# A nanobody against a putative pyridoxamine 5'-phosphate oxidase domain

The starting design was a nanobody that contacted its target, a putative pyridoxamine 5'-phosphate oxidase domain protein from Acidimicrobiia, through all three CDR loops. Every structure and binding outcome here was predicted by modelling, not measured.

Target sequence: MSIPVDPSQLETQLKQFGYSAFLLTVRDDETSHVAHMTFRFENDSIYCPISKSAARNIAKRSKVVVLWPPYETDGYSMIVDAECVTEGEELKVTPKSGVLHRPAAPETPNELDCGSDCAPLGA

Starting nanobody: QVQLQESGGGLVQAGGSLRLSCAASGNTSDTYVMGWYRQAPGKEREFVAGIILENTDYADSVKGRFTISRDNAKNTVYLQMNSLKPEDTAVYYCAATHILYGKTYWGQGTQVTVSS

Computed backbone of the complex, before any changes:
Amino acid sequence: MSIPVDPSQLETQLKQFGYSAFLLTVRDDETSHVAHMTFRFENDSIYCPISKSAARNIAKRSKVVVLWPPYETDGYSMIVDAECVTEGEELKVTPKSGVLHRPAAPETPNELDCGSDCAPLGA
Amino acid sequence: QVQLQESGGGLVQAGGSLRLSCAASGNTSDTYVMGWYRQAPGKEREFVAGIILENTDYADSVKGRFTISRDNAKNTVYLQMNSLKPEDTAVYYCAATHILYGKTYWGQGTQVTVSS
Repeated sequence: MSIPVDPSQLETQLKQFGYSAFLLTVRDDETSHVAHMTFRFENDSIYCPISKSAARNIAKRSKVVVLWPPYETDGYSMIVDAECVTEGEELKVTPKSGVLHRPAAPETPNELDCGSDCAPLGA
Repeated sequence: QVQLQESGGGLVQAGGSLRLSCAASGNTSDTYVMGWYRQAPGKEREFVAGIILENTDYADSVKGRFTISRDNAKNTVYLQMNSLKPEDTAVYYCAATHILYGKTYWGQGTQVTVSS
């Protein structure tokens, strides 16, 4: 189940989800890089400390994802698609779109539908 | 923690409209996904529509016919149901789901019956 999050609503949701989240960037070999970062909010953007890996990745592929996991299994994740650039000693992350996402009911016996957002082992 | 009271169900002919209301015991606008679910006899309860702040989501089966909305001054969520079909016949439940913890509070349900 996914409900859109408008970028203008990000500050409201940050107050609930908190300011720690996972920054996902894309490596040169097209694999995902994931880092657990702490962000600050300013002027409809979020900022985290620069890292060598993230700075290298975004120089070529500036589209990133920021993921807030749920507090409990049945809670929502917040998933934000963003643009990321280096700005001084920080990464500036500008949200473009987002969703509140909750996994499909995993207890539902639907062998062909793992839920649109679950990740099977070995994927 | 959250008490929910539905109203507005009833009997309506196919092609007709109904508006359901769900009054909440407190402010739910940014902390809870407010939603409507329905359960037909012999079927599992299914998602119909959800809202948090100004953002909405709909089941494919009702998209374009049903509209969820909210009046924050009244702590009330509405489901406007247009172009009703016999297959919309169900008990409709209001639900409040905490966005972080996933705890869901349910109303008692209201019957909607669509006659052909």

Positions are numbered sequentially along each chain, not by an antibody convention. In CDR1, D30 and T31 hydrogen-bonded to the target's helical Q16, while V33 rested against target I3 and Y76. CDR2 and framework residue F47 covered the target's N-terminal strand, with CDR2 also reaching target Q9 and L100. In CDR3, I99, L100 and Y101 lay across target Q16, F17, Y71, E72 and Y76.

Each mutant carried replacements in the binder and was compared with the reference, the best design up to that point.

## 1. Positions 56 and 102

Replacing T with I at position 56 and G with F at position 102 was predicted to strongly disfavor complex formation. T56 had only grazed target I3 and P4, and G102 target D74, G75 and R102. The mutant had no reliable placement, so its contacts were unknown. An aromatic ring may not have fitted where glycine sat.

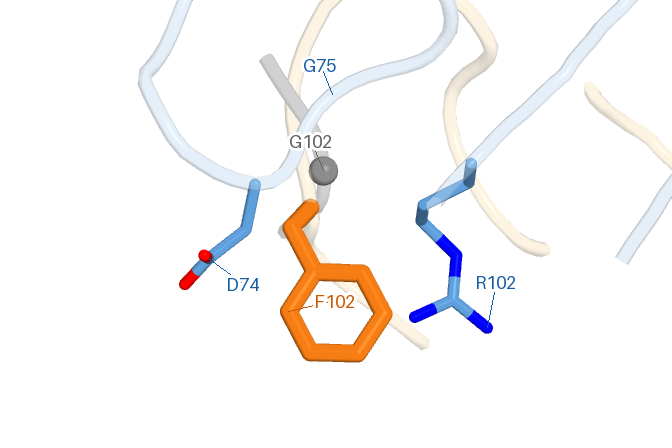
G to F at position 102 near target D74, G75 and R102, with the old side chain gray, the new one orange and target residues blue. Only one of the repeated predictions is pictured each time, with dashes for its possible hydrogen bonds; the text counts only contacts that most of the models share.

## 2. Positions 33 and 102

With V to L at position 33 and G to N at position 102, the binder was expected to bind far less strongly. V33 had nestled against target I3 and Y76, but no convincing complex emerged afterward. Both replacements added bulk, so crowding at either site was plausible.

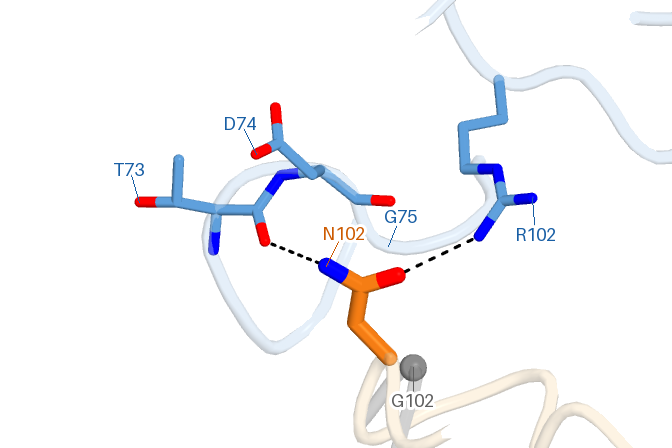
G to N at position 102, beside target T73, D74, G75 and R102.

## 3. Positions 31 and 54

T to S at position 31 and E to T at position 54 had essentially no effect on predicted binding. Serine retained a hydroxyl and the hydrogen bond to target Q16. T54 hydrogen-bonded to target Q9, which glutamate had merely brushed, yet this brought no clear gain. The reference stayed.

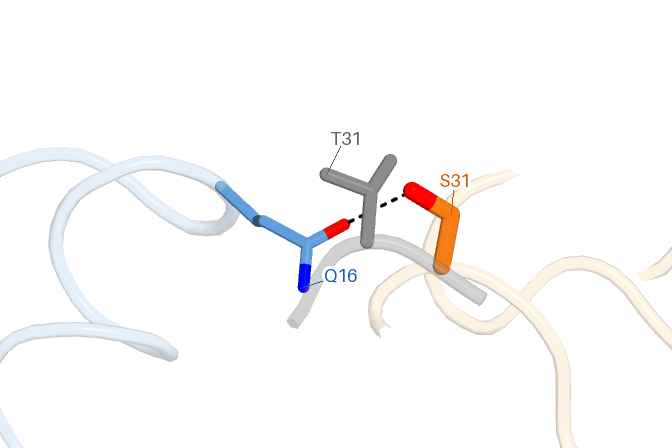
T to S at position 31, with target Q16.

## 4. Positions 30 and 100

Against the reference, D to S at position 30 and L to Q at position 100 were predicted to give a poorer binder. Position 30 lost its backbone hydrogen bond to target Q16. Q100 kept leucine's backbone bonds to target Y71 and E72 and added a bond to the Q16 backbone, but stopped packing against F17. That nonpolar contact may have been worth more than the new polar one.

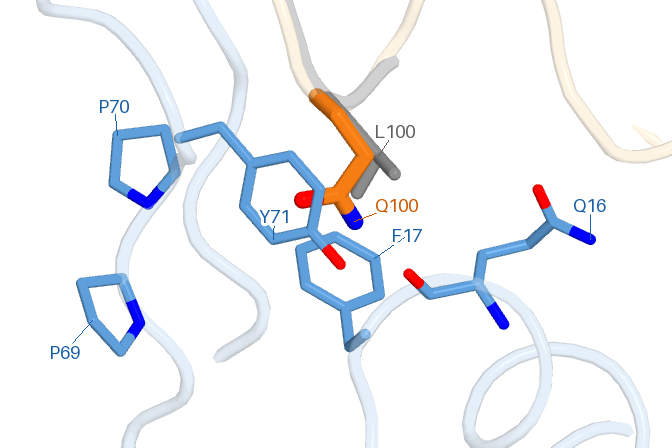
L to Q at position 100, among target Q16, F17, P69, P70 and Y71.

## 5. Positions 30 and 31

For D to L at position 30 and T to I at position 31, the computed verdict was worsened binding. Both hydrogen bonds to target Q16 disappeared: L30 made no lasting contact, I31 simply leaned on Q16, and the binder shifted. Nonpolar side chains seemed a poor match for this amide.

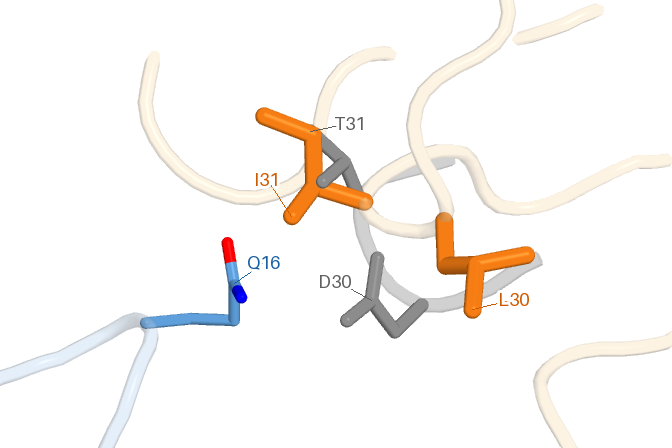
D to L at position 30 and T to I at position 31 near target Q16, with the old binder superimposed on the new pose.

## 6. Positions 55 and 100

N to Y at position 55, with L to Y at position 100, likely disfavored the modelled complex severely. N55 had hydrogen-bonded to target Q9 and the P4 backbone, and binder L100 had fitted against target Q16, F17 and Y71. The mutant could not be positioned with confidence; either ring might have been too large.

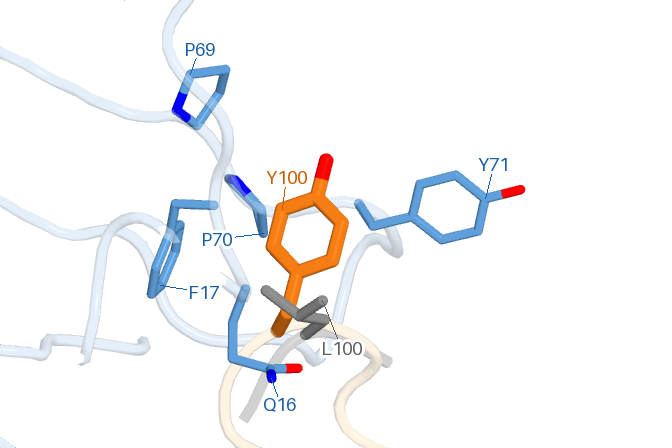
L to Y at position 100, with target Q16, F17, P69, P70 and Y71.

## 7. Positions 55 and 101

Given N to Y at position 55 and Y to Q at position 101, the binder was predicted to bind much less strongly. Y101 had laid its ring against target Y71 and E72. Again no dependable pose was found. The recurrence cast suspicion on tyrosine at 55, although losing the ring at 101 could also have mattered.

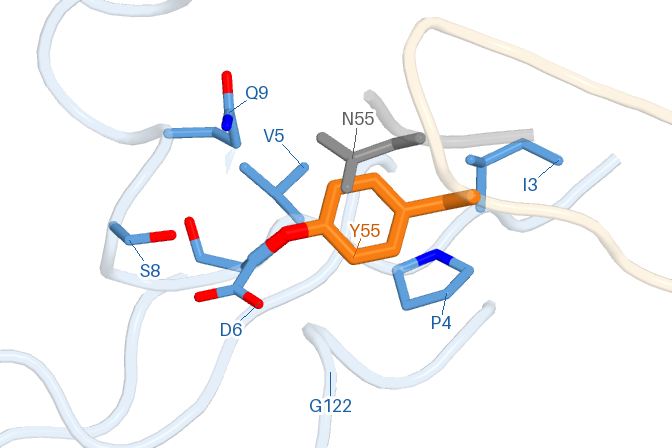
N to Y at position 55, near target I3, P4, D6 and Q9.

## 8. Positions 57 and 97

D to E at position 57 and T to V at position 97 improved predicted binding. D57 had packed against target I3, whereas E57 only skimmed S2, I3 and P4. Valine, threonine's shape with a methyl in place of the hydroxyl, turned a faint contact with target Y76 and R102 into real packing. That was a plausible source of the gain, though it was not isolated. Both replacements entered the reference.

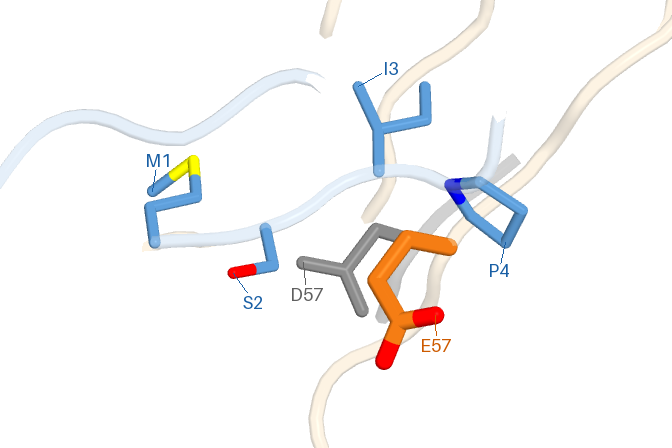
D to E at position 57, alongside target M1, S2, I3 and P4.

## 9. Positions 55 and 97

Relative to that reference, N to G at position 55 and V to Y at position 97 were predicted to yield a better binder. Y97 kept the packing on target Y76 and R102 and extended to D74, hydrogen-bonding to its backbone. Tyrosine's ring and hydroxyl apparently suited this partly aromatic, partly polar patch.

Glycine gave up asparagine's packing on target P4 and bond to Q9, but may have let CDR2 settle: binder L53 now packed on target Q13, and E54 on Q9. Framework Y37 also gained a hydrogen bond to target R102. Both replacements were carried forward.

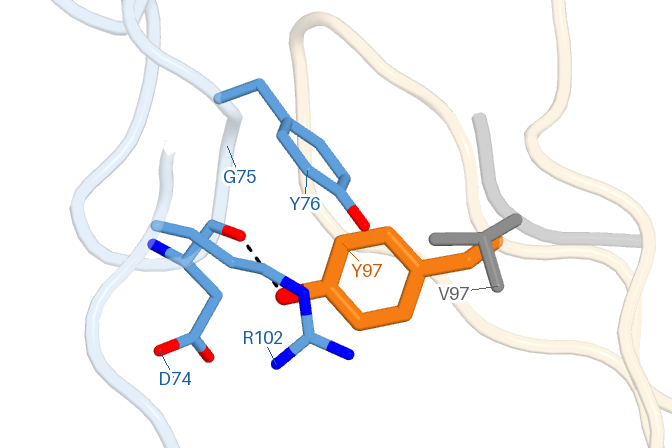
V to Y at position 97, with target D74, G75, Y76 and R102.

## 10. Positions 99 and 100

For I to Q at position 99 and L to V at position 100, the modelled verdict was much worse binding. Both original residues had packed on target Q16 and F17 while their backbones bonded to the loop bearing Y71 and Y76. No credible pose remained, perhaps because making one side chain polar and shortening the other undermined this hydrophobic cluster.

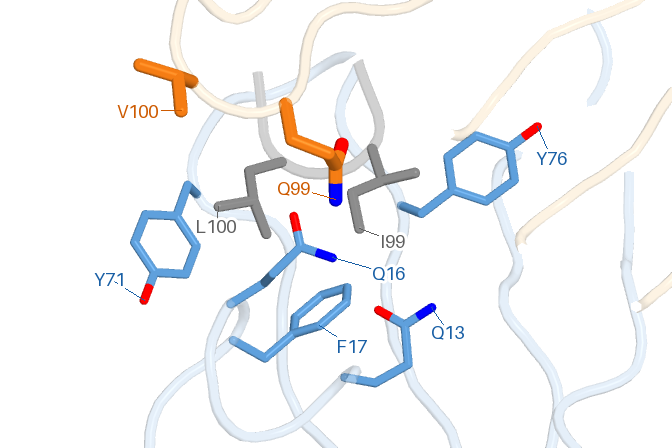
I to Q at position 99 and L to V at position 100, overlaid on the earlier pose near target Q16, F17, Y71 and Y76.

## 11. Positions 53 and 56

L to F at position 53 and T to Y at position 56 were computed to heavily disfavor complex formation. L53 had rested on target Q9, T12 and Q13, while T56 scarcely met I3 and P4. With no trustworthy placement to inspect, crowding by the new rings was only a guess.

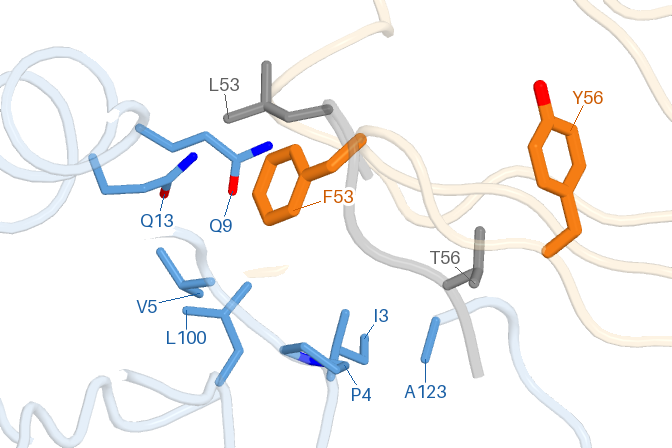
L to F at position 53 and T to Y at position 56, near target I3, P4, Q9 and Q13.

## 12. Positions 53 and 101

With L to H at position 53 and Y to L at position 101, the binder was expected to bind less strongly. Histidine hydrogen-bonded to target Q9 and Q13 but no longer packed on T12 or Q13. L101 kept target Y71 and lost E72. Binder E54, Y97 and I99 also shed contacts, suggesting that the new bonds did not compensate for a looser fit.

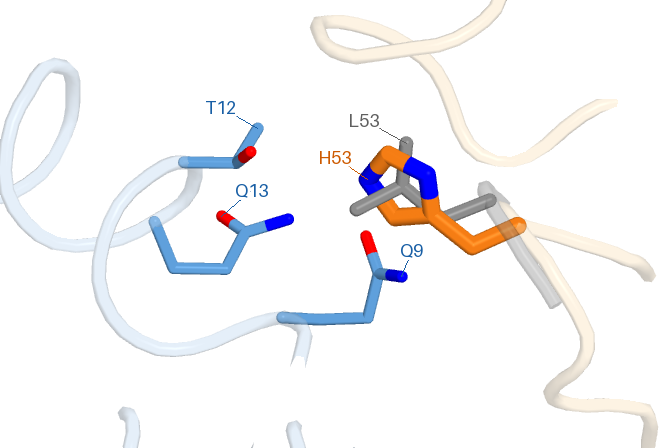
L to H at position 53, facing target Q9, T12 and Q13.

## 13. Positions 31 and 53

T to S at position 31 and L to P at position 53 weakened predicted binding. S31 bonded to target Q16, which T31 by now hardly reached, but proline traded leucine's broad packing for a glancing contact with Q9. Binder E54 gained contacts with target V5 and Q13, while E57 lost the hold it had acquired on M1 and the S2 backbone. Since serine had been tolerated in mutant 3, proline was the likelier cause.

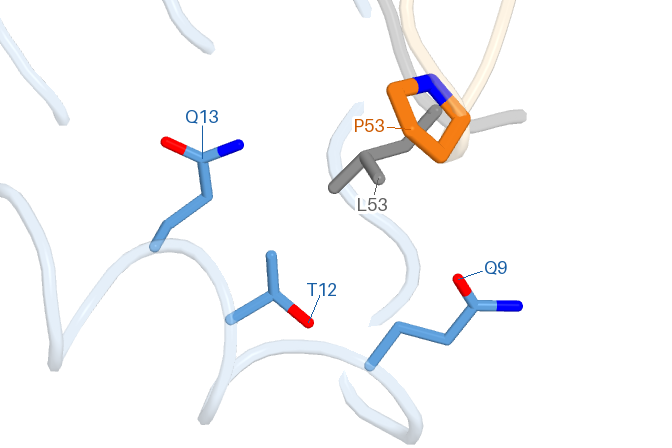
L to P at position 53, with target Q9, T12 and Q13.

## 14. Positions 31 and 102

Compared with the reference, T to S at position 31 and G to L at position 102 were predicted to leave a far poorer binder. S31 again bonded to target Q16. L102 packed on target E72 and made a backbone hydrogen bond to it, where glycine had only skirted D74 and G75. However, binder Y37 lost its bond to target R102, and E57 its packing on M1 and S2. The added side chain may have pried the interface apart.

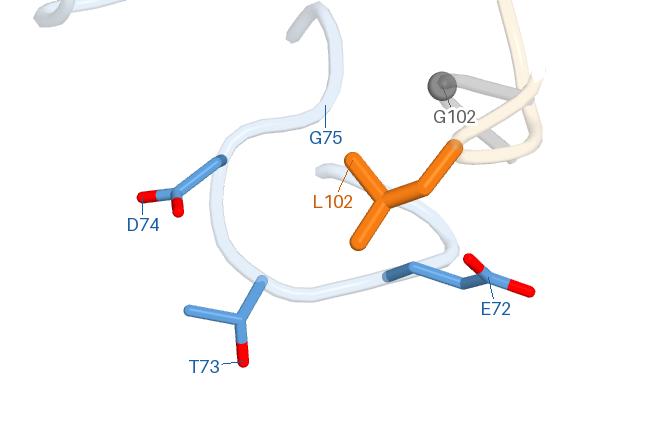
G to L at position 102, beside target E72, T73, D74 and G75.

## 15. Positions 55 and 100

For G to W at position 55 and L to E at position 100, the predicted verdict was sharply worsened binding. No reliable complex was obtained. Tryptophan put great bulk where glycine had lightly touched target I3 and P4, and glutamate put charge where leucine had met F17 and Y71. Either could have been responsible.

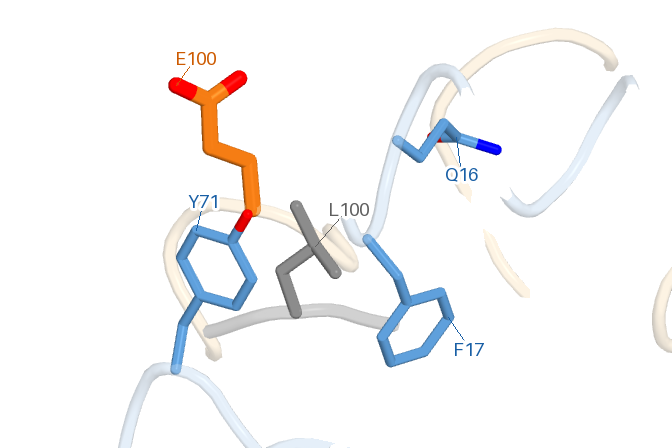
L to E at position 100, overlaid on the earlier pose with target Q16, F17 and Y71.

## 16. Positions 53 and 100

L to H at position 53 and L to Y at position 100 likely disfavored the computed complex to a large degree. Neither leucine's packing site could be assessed, because the pose was uncertain. H53 had still allowed a pose in mutant 12, which hinted that tyrosine fitted poorly beside target F17 and Y71.

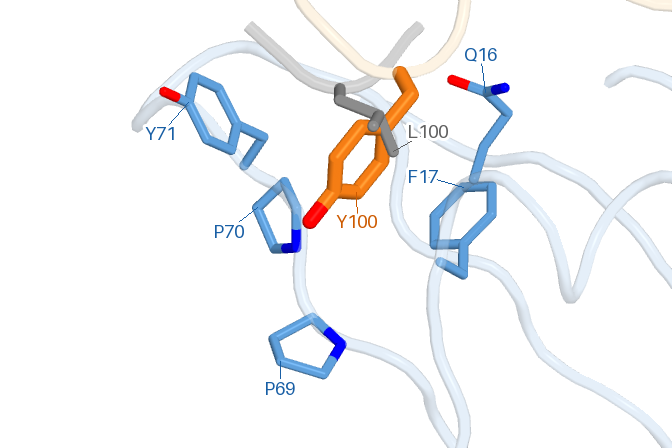
L to Y at position 100, near target Q16, F17, P69, P70 and Y71.

## 17. Positions 31 and 54

With T to Q at position 31 and E to S at position 54, the binder was predicted to bind more strongly. Q31, like threonine, only grazed target Q16. E54 had packed on target Q9, whereas S54 hydrogen-bonded to it through both backbone and side chain. This probably helped, although T54 had bonded to Q9 without clear benefit in mutant 3. Both replacements were kept.

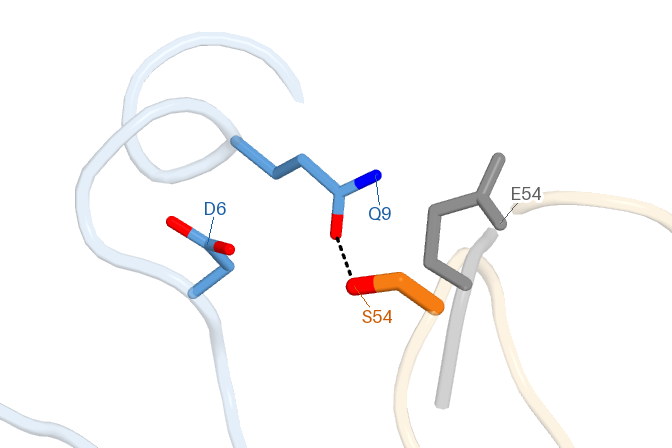
E to S at position 54, with target D6 and Q9.

## What the target wanted

Mutant 17 was the best design overall, with a confidently modelled interface and far better predicted binding than the start. It carried five replacements: Q31, S54, G55, E57 and Y97.

Final nanobody: QVQLQESGGGLVQAGGSLRLSCAASGNTSDQYVMGWYRQAPGKEREFVAGIILSGTEYADSVKGRFTISRDNAKNTVYLQMNSLKPEDTAVYYCAAYHILYGKTYWGQGTQVTVSS

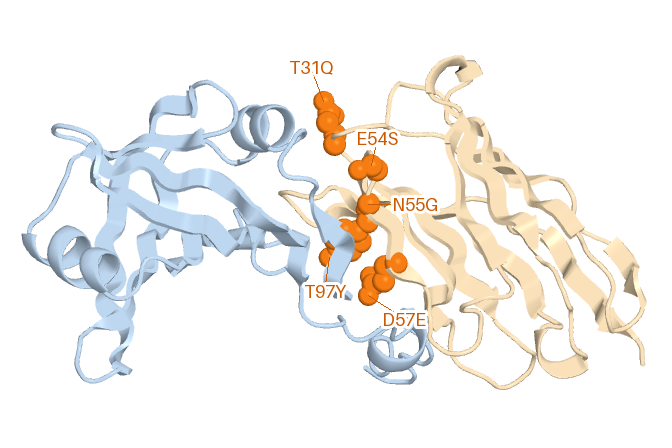
The final complex, with the target pale blue, the binder pale orange and side chains differing from the start as orange spheres.

In CDR3, the predictions favored nonpolar I99 and L100 against target F17 and the neighboring tyrosines, with Y101 on target Y71 and E72. They also favored tyrosine at 97, spanning target D74, Y76 and R102, alongside framework Y37.

In CDR2, they favored leucine at 53 against target Q9, T12 and Q13, a small hydrogen-bonding residue at 54, glycine at 55, and glutamate at 57 beside target M1 and S2. Binder V33, F47 and I52 supplied nonpolar cover for the target's N-terminal strand. In CDR1, they favored keeping D30, with its backbone bond to target Q16, and a polar residue at 31.

The predictions argued against aromatic rings at binder position 55, against the larger residues tried at 56 and 102, and against replacing either leucine, at 53 or 100. Because replacements always came in pairs, these preferences were inferences, but new hydrogen bonds repeatedly failed to make up for lost packing.